# Designing a minibinder for methionine aminopeptidase

The target is methionine aminopeptidase from Thermoprotei.

Target sequence: MNNKEEKQWLWVGKIANKTLAKAAEMIHEGMPLLELAEKLENYIRGYAAPAFPVNISINHVAAHYSPKLSDESTIPKGSLVKIDVGVQKNGFIADTAITISFNPNLEDLAKASFEALINAEAFIMPNVNTGAIGSRIEKTITGYGFKPIKNLTGHKILRYNLHAGKTIPNTKTIFGDKVFEGEVYAIEPFATNGTGYVVESNEGYIYRVISVKKTGDKYMDSVLREMWKRFKSLPFSERWLTSFVSKEKIKDVLRWLLSKKAIMVYPILVEKKKGYVSQFEDTVIVTNEGPIITTNVAKIVKEYFY

Starting binder, 78 residues: NEFKKQLRELAKKLTKDATSQVELNSVRHELEEWVLKQAKENNFSEEEYQELVEDLKEILAEVEKEVRARIEARRAAQ

Co-folded model of the target and the binder:
């Protein structure tokens, strides 16, 4: 990775860090999720573009909740809230998340995933096996008395590609891969007081274009081409379609394009037995001199959660 | 051989209702944990361990093929 590329990864990481810091400042019990998500997405748009819709995953929801169009949900009292944001510019991506607890009894659960992230970052170096990273995450979380989410992983990031094939497990594994200098990863430990597994719910509000093709309707084809123009293969919210699809048509458009396999939906992921879930996530660049942490969530924890 | 038979029976049990990527990941994790447990509890030699790991690779390929077919079938029915 050359110095100009490194600066681009750092720049999107800085915007993502500031976005999460803004989230930590403004979030409160009773806050509408739609208000929080749109304020954060609009903040990102002041500098770059969202790489995916802001996720606000509450309690047993592990991932993939982003407010739907006209969402009326609010931050519950005493909840555990994961805020996951993505920032991209020219295909350089930052992916990062924090957990905010409104319940003192859940603070150790949040600390478990945070400390697992810190320990993983202190360990990652070129030629380290991803299974060894996963073992350290698992040991940290179990040391707090919790379980890692065993069927979720961190992931390699490439320019224009949020999930580039390699994974960073949350557990030890027989089949790990080596990390190499210049590679970029999202490291995202998940901890739970539940079973340590997630399942798909039957709902989802995040979509992605998977095939730009003729679907048998000229209007729908034009919408699909506009989706590709705006989002490429990056995830998007139905809330972002209102600038080029009338509000009344959005559900029909999404249903048609899903039925034609032109787009896919990301199901909301929930802990199998409804245990609480925490997450902390950084984007890191692997270097021979230690990782470059582009999103530095530790700075947010130090400033807002001491 | 007895361990391969047990591994295949466990794989069938875990895979029968799996219809999503996260469930596929769960099956992989459970089978790996079982292999590691057997290797530790029975004091496997390196050769015994690698033999069971090769059996695991074969069985995981079968599991992945089966679950991916169900994922595709579920999507086709929507």
């Amino acid at each position: 990775m050359n110095n100009k590329e490194e600066k681009q990864w750092l720049w999107v990481g800085k915007i993502a860090n500031k976005t999460l810091a803004k989230a930590a400042e403004m979030i409160h019990e009773g806050m509408p999720l739609l208000e929080l998500a749109e304020k954060l997405e609009n903040y990102i748009r002041g500098y770059a573009a969202p790489a995916f819709p802001v996720n606000i995953s509450i309690n047993h929801v592990a991932a993939h909740y982003s407010p739907k169009l006209s969402d009326e949900s609010t931050i519950p009292k005493g909840s555990l809230v994961k805020i996951d944001v993505g920032v991209q510019k020219n295909g350089f991506i930052a992916d990062t998340a924090i957990t905010i607890s409104f319940n003192p009894n859940l603070e150790d659960l949040a600390k478990a995933s945070f400390e697992a992230l810190i320990n993983a970052e202190a360990f990652i170096m070129p030629n380290v096996n991803t299974g060894a990273i996963g073992s350290r995450i698992e040991k940290t979380i179990t040391g707090y008395g919790f379980k890692p989410i065993k069927n979720l992983t961190g992931h390699k990031i490439l320019r224009y590609n949020l999930h580039a094939g390699k994974t960073i497990p949350n557990t030890k594994t027989i089949f790990g891969d080596k990390v190499f200098e210049g590679e970029v990863y999202a490291i995202e430990p998940f901890a739970t007081n539940g079973t340590g597994y997630v399942v798909e719910s039957n709902e989802g509000y995040i979509y992605r274009v998977i095939s730009v093709k003729k679907t048998g309707d000229k209007y729908m084809d034009s919408v699909l081409r506009e989706m590709w123009k705006r989002f490429k293969s990056l995830p998007f919210s139905e809330r972002w379609l209102t600038s080029f699809v009338s509000k009344e048509k959005i559900k029909d458009v999404l249903r048609w394009l899903l039925s034609k396999k032109a787009i896919m939906v990301y199901p909301i992921l929930v802990e199998k037995k409804k245990g609480y879930v925490s997450q902390f996530e950084d984007t890191v660049i692997v270097t021979n001199e230690g990782p470059i942490i582009t999103t530095n969530v530790a700075k947010i924890v130090k400033e807002y959660f001491y | 051989n007895e361990f391969k038979k047990q591994l295949r029976e466990l794989a069938k049990k875990l895979t029968k209702d799996a219809t999503s990527q996260v469930e596929l990941n769960s099956v992989r994790h459970e089978l790996e944990e079982w292999v590691l447990k057997q290797a530790k509890e029975n004091n496997f030699s390196e050769e015994e361990y690698q033999e069971l790991v090769e059996d695991l690779k074969e069985i995981l390929a079968e599991v992945e093929k089966e679950v991916r077919a169900r994922i595709e079938a579920r999507r086709a029915a929507q």

All structures and effects on binding here are computed, and confirming them would take experiments.

## The binder's second helix and its neighbors

Design 1: what comes of changing the binder's K to A at position 4, E to D at 32 and E to D at 51? Only E32 touches the target, hydrogen bonding to T173 and the I174 backbone and resting against both residues and F175.

Prediction: the combination is helpful and becomes the parent. D32 keeps its hydrogen bonds, and binder H29 gains one to target T171. The shorter acid may seat the helix more snugly, though the other changes could contribute.

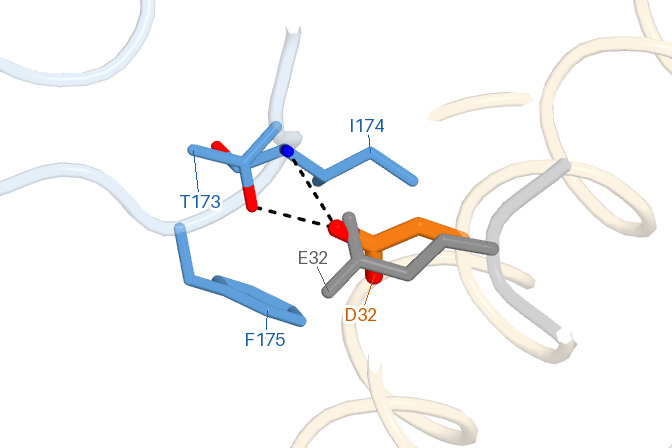
E to D at 32 beside target T173, I174 and F175, with the old side chain gray, the new one orange and the target blue. Throughout, dashed lines are the polar contacts of just the one model drawn; the text counts only contacts that most of the models share.

Design 2: what about H to L at 29, R to F at 75 and A to K at 76? H29 lies against target K150, T171 and Y197 and hydrogen bonds to T171. R75 and A76 graze target K261, and R75 also M264.

Prediction: these changes are very harmful. L29 touches only target K150 and N151, while F75 meets I210 and M264. Binder E30 also loses its hydrogen bond to target Y197. A likely cost is that leucine cannot replace histidine's polar ring.

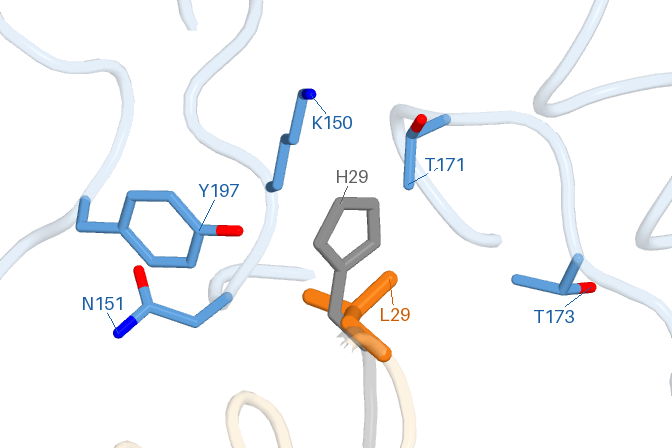
H to L at 29, with target K150, N151, T171 and Y197.

## The binder's third helix

Design 3: how does the parent take L to Q at 56, E to D at 72 and R to E at 74? L56 rests on target F175, E72 has no lasting contact, and R74 forms a salt bridge with target E200.

Prediction: the harm is severe, and the binder cannot be reliably placed. Plausibly, E74 repels E200 while glutamine weakens the greasy surface facing F175.

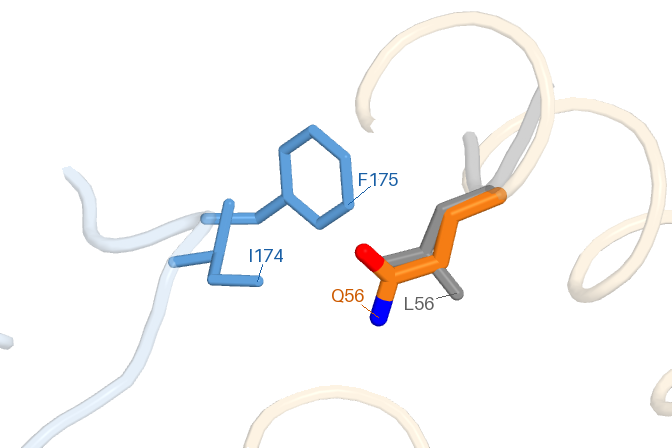
L to Q at 56, overlaid on the parent's pose near target I174 and F175.

Design 4: what happens with E to S at 33 and R to D at 75? E33 has no steady partner, and R75 only brushes target K261 and M264.

Prediction: the pair is harmless but no improvement, so the parent stays. Neither new residue holds a contact, and binder D32 loses its hydrogen bond to target T173. That bond and both old side chains seem dispensable here.

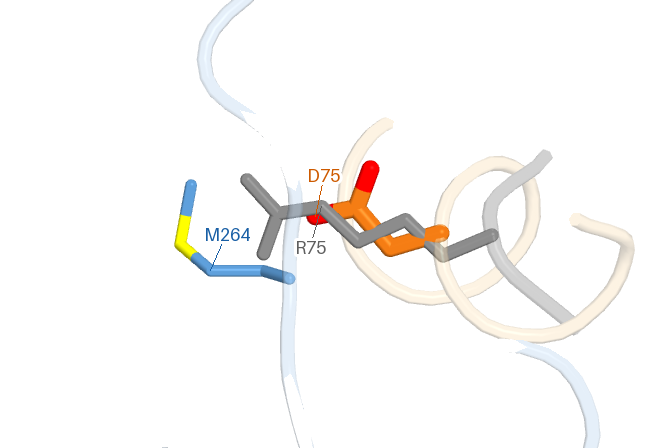
R to D at 75, near target M264.

## Around target N151 and I174

Design 5: what follows from N to D at 25 and D to T at 32? N25 hydrogen bonds to the backbone of target N151, and D32 to target T173 and the I174 backbone.

Prediction: a very harmful pairing. Both new residues still touch the target, but those hydrogen bonds vanish, as does the one from binder H29 to target T171. Aspartate lacks asparagine's hydrogen donor, and branched threonine may be poorly shaped to reach the I174 backbone.

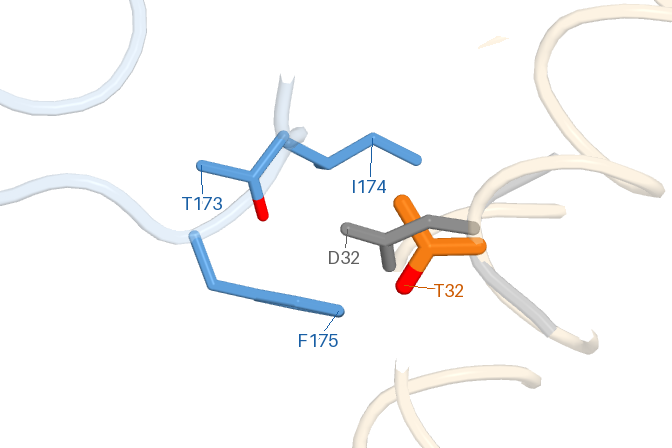
D to T at 32, with target T173, I174 and F175.

Design 6: how do S to P at 26 and R to P at 75 fare? S26 hydrogen bonds to target N151 and touches Y197, while R75 sits at the interface's edge.

Prediction: they are highly harmful, leaving no dependable model of the complex. Both prolines fall in helices, which they probably distort. Since position 75 tolerates aspartate, losing arginine is an unlikely explanation.

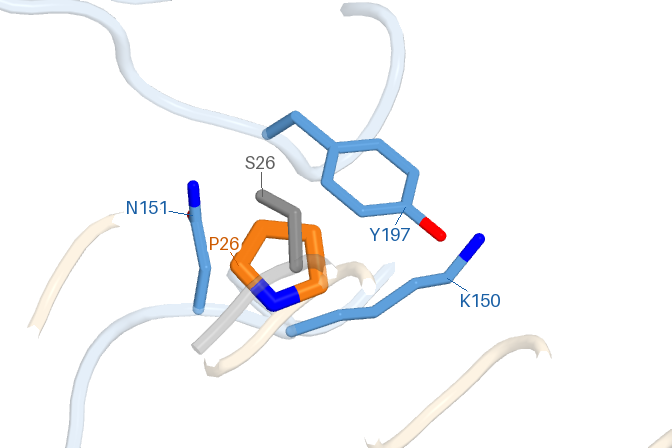
S to P at 26, overlaid on the parent's pose near target K150, N151 and Y197.

Design 7: what about S to A at 26 and L to R at 36? S26 contacts target N151 and Y197, and L36 leans on target K172 and I174.

Prediction: together these are helpful, and both carry into the new parent. A26 gives up a hydrogen bond but still touches N151 and Y197. R36 keeps leucine's contacts and adds a hydrogen bond to the K172 backbone. Arginine's long stem and polar tip may suit this exposed loop, while alanine may steady the helix.

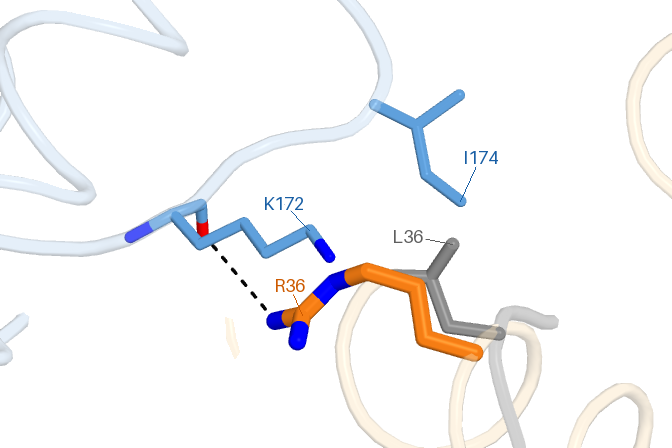
L to R at 36, with target K172 and I174.

## Around target F175 and E200

Design 8: what is the effect of S to Y at 20, D to L at 32 and L to H at 56? S20 touches target E200, D32 hydrogen bonds to the target's I174 backbone, and L56 contacts target F175.

Prediction: the set is severely harmful, and the binder's position becomes uncertain. Leucine's side chain cannot make aspartate's hydrogen bond, tyrosine may crowd E200, and histidine brings polarity to a greasy patch.

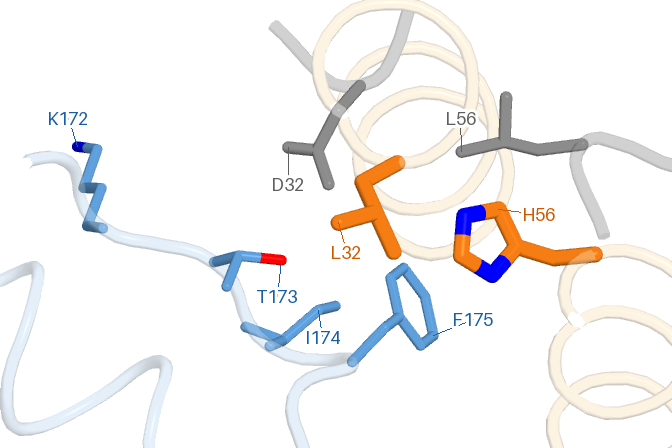
D to L at 32 and L to H at 56, with target K172 through F175.

Design 9: what comes of Y to L at 49, L to V at 56 and L to A at 60? Y49 skims target I174, and both leucines lie against target F175.

Prediction: trimming these side chains is harmful. V56 and A60 still reach F175, and V56 adds I174, but L49 loses touch. Binder H29 and R36 lose their hydrogen bonds to target T171 and K172, suggesting that smaller residues let the loop shift.

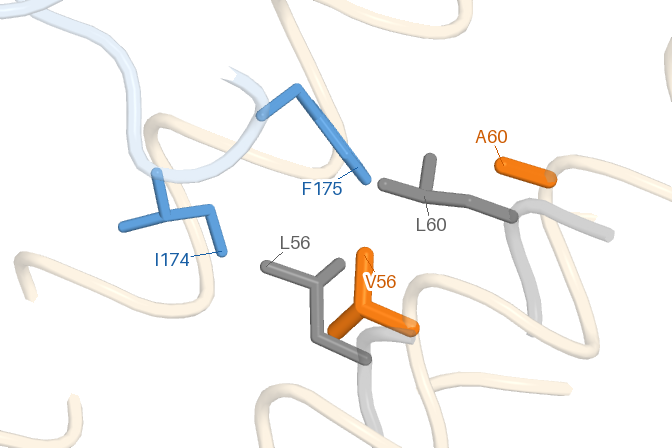
L to V at 56 and L to A at 60, with target I174 and F175.

Design 10: how about V to Q at 22 and V to F at 53? V22 nestles against target V198, V199 and L269, and its backbone hydrogen bonds to target N151. V53 touches target I174 and F175.

Prediction: much harm results. F53 keeps the same partners. Q22 retains the backbone bond but loses V198 and V199, and binder N25 loses its hydrogen bond to N151. Glutamine is probably too long and polar for this hydrophobic spot.

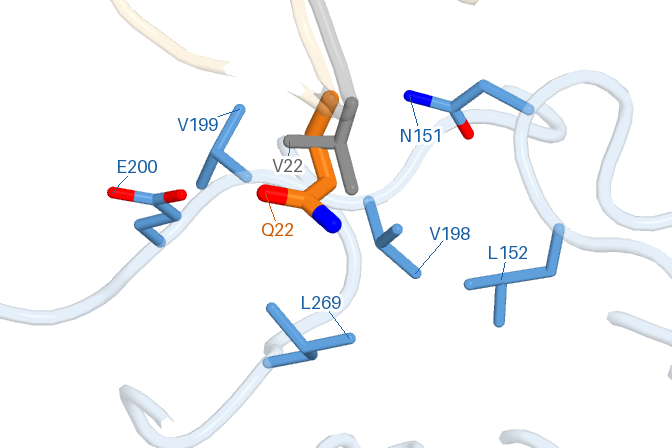
V to Q at 22, with target N151, V198, V199 and L269.

## The target loop from T171 to F175, and the N151 site

Design 11: what happens with N to A at 25, D to S at 32 and Y to I at 49? N25 and D32 hydrogen bond to the backbones of target N151 and I174, respectively, and Y49 grazes I174.

Prediction: this combination is harmful. S32 keeps its bond, A25 cannot, and I49 makes no steady contact. Binder V53 leaves target I174 and F175, while binder R36 loses its hydrogen bond and sits near the like charge of target K172. The loop appears to settle less favorably.

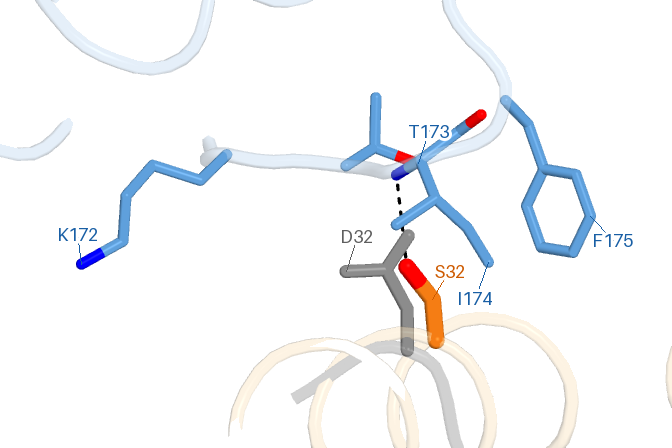
D to S at 32, with target K172 through F175.

Design 12: what about D to Q at 32, L to M at 56 and R to I at 75? D32 bonds to the target's I174 backbone and L56 touches F175. In this parent, R75's backbone hydrogen bonds to target K261.

Prediction: the changes are very harmful. Q32 hydrogen bonds to T173 and I174, M56 touches I174 and F175, and I75 touches K261 without the bond. Binder H29 and R36 lose their hydrogen bonds too, so longer side chains may displace the loop. Removing the acid may also leave R36's charge less balanced near target K172.

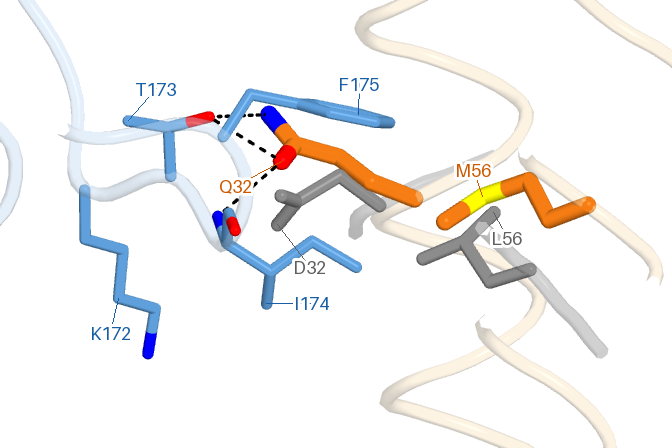
D to Q at 32 and L to M at 56, with target K172 through F175.

Design 13: how do N to P at 25 and K to P at 65 turn out? N25 bonds to the target's N151 backbone, while K65 has no steady contact.

Prediction: the prolines are harmful. P25 touches N151 without a hydrogen bond, and P65 stays off the target. Binder H29 parts from target Y197, and binder V53 from F175, perhaps because the helices bend.

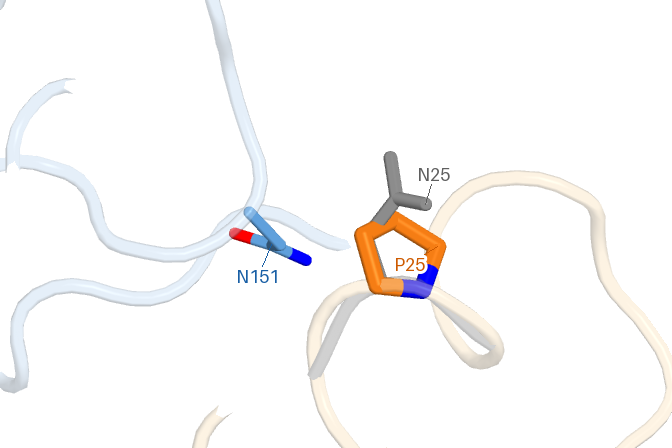
N to P at 25, beside target N151.

Design 14: what follows from R to A at 36 and V to P at 53? R36 lies along target K172 and I174, bonding to the K172 backbone, and V53 meets target I174 and F175.

Prediction: the pair does great harm. A36 loses contact, and P53 only brushes I174. Alanine is probably too short to reach the loop, and proline may disturb the third helix.

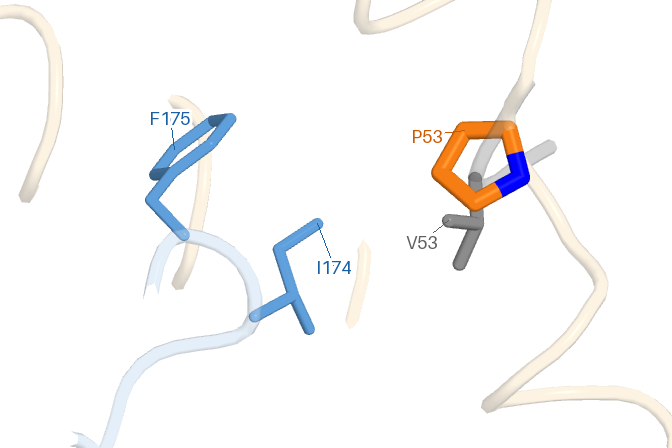
V to P at 53, with target I174 and F175.

Design 15: what is the effect of S to F at 20 and D to Y at 32? S20 sits against target E200, and D32 against target T173 and I174.

Prediction: these changes are severely harmful, with no trustworthy binding arrangement emerging. Either aromatic ring may be too bulky for its site.

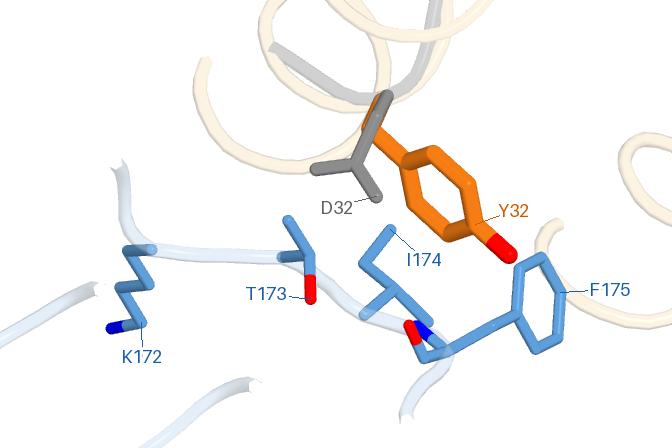
D to Y at 32, overlaid on the parent's pose near target K172 through F175.

## The whole interface

Design 7 is the best overall, predicted to improve on the start with a confidently modelled interface. It carries A4, A26, D32, R36 and D51.

Final sequence: NEFAKQLRELAKKLTKDATSQVELNAVRHELDEWVRKQAKENNFSEEEYQDLVEDLKEILAEVEKEVRARIEARRAAQ

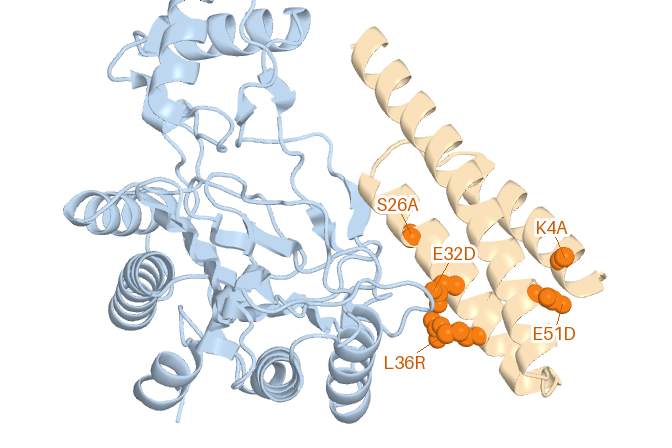
The final complex, with the target pale blue, the binder pale orange and the changed side chains as orange spheres.

Because changes come in groups, individual preferences are inferences. At the target's T171–F175 loop, the predictions favor a short acid at binder position 32, bonding to the I174 backbone, and arginine at 36, reaching the K172 backbone. Around target I174 and F175, they favor the binder's hydrophobic V35, V53, L56 and L60.

Elsewhere, they favor small binder residues at 20 and 26, valine at 22 against target V198 and L269, and asparagine at 25 for the N151 backbone. Binder H29 and E30 supply hydrogen bonds to target T171 and Y197, and R74 pairs with target E200. Positions 33 and 75 look more forgiving.

The predictions argue against helical prolines, aromatic bulk at 20 or 32, polar residues at 22 or 56, and an acid facing target E200.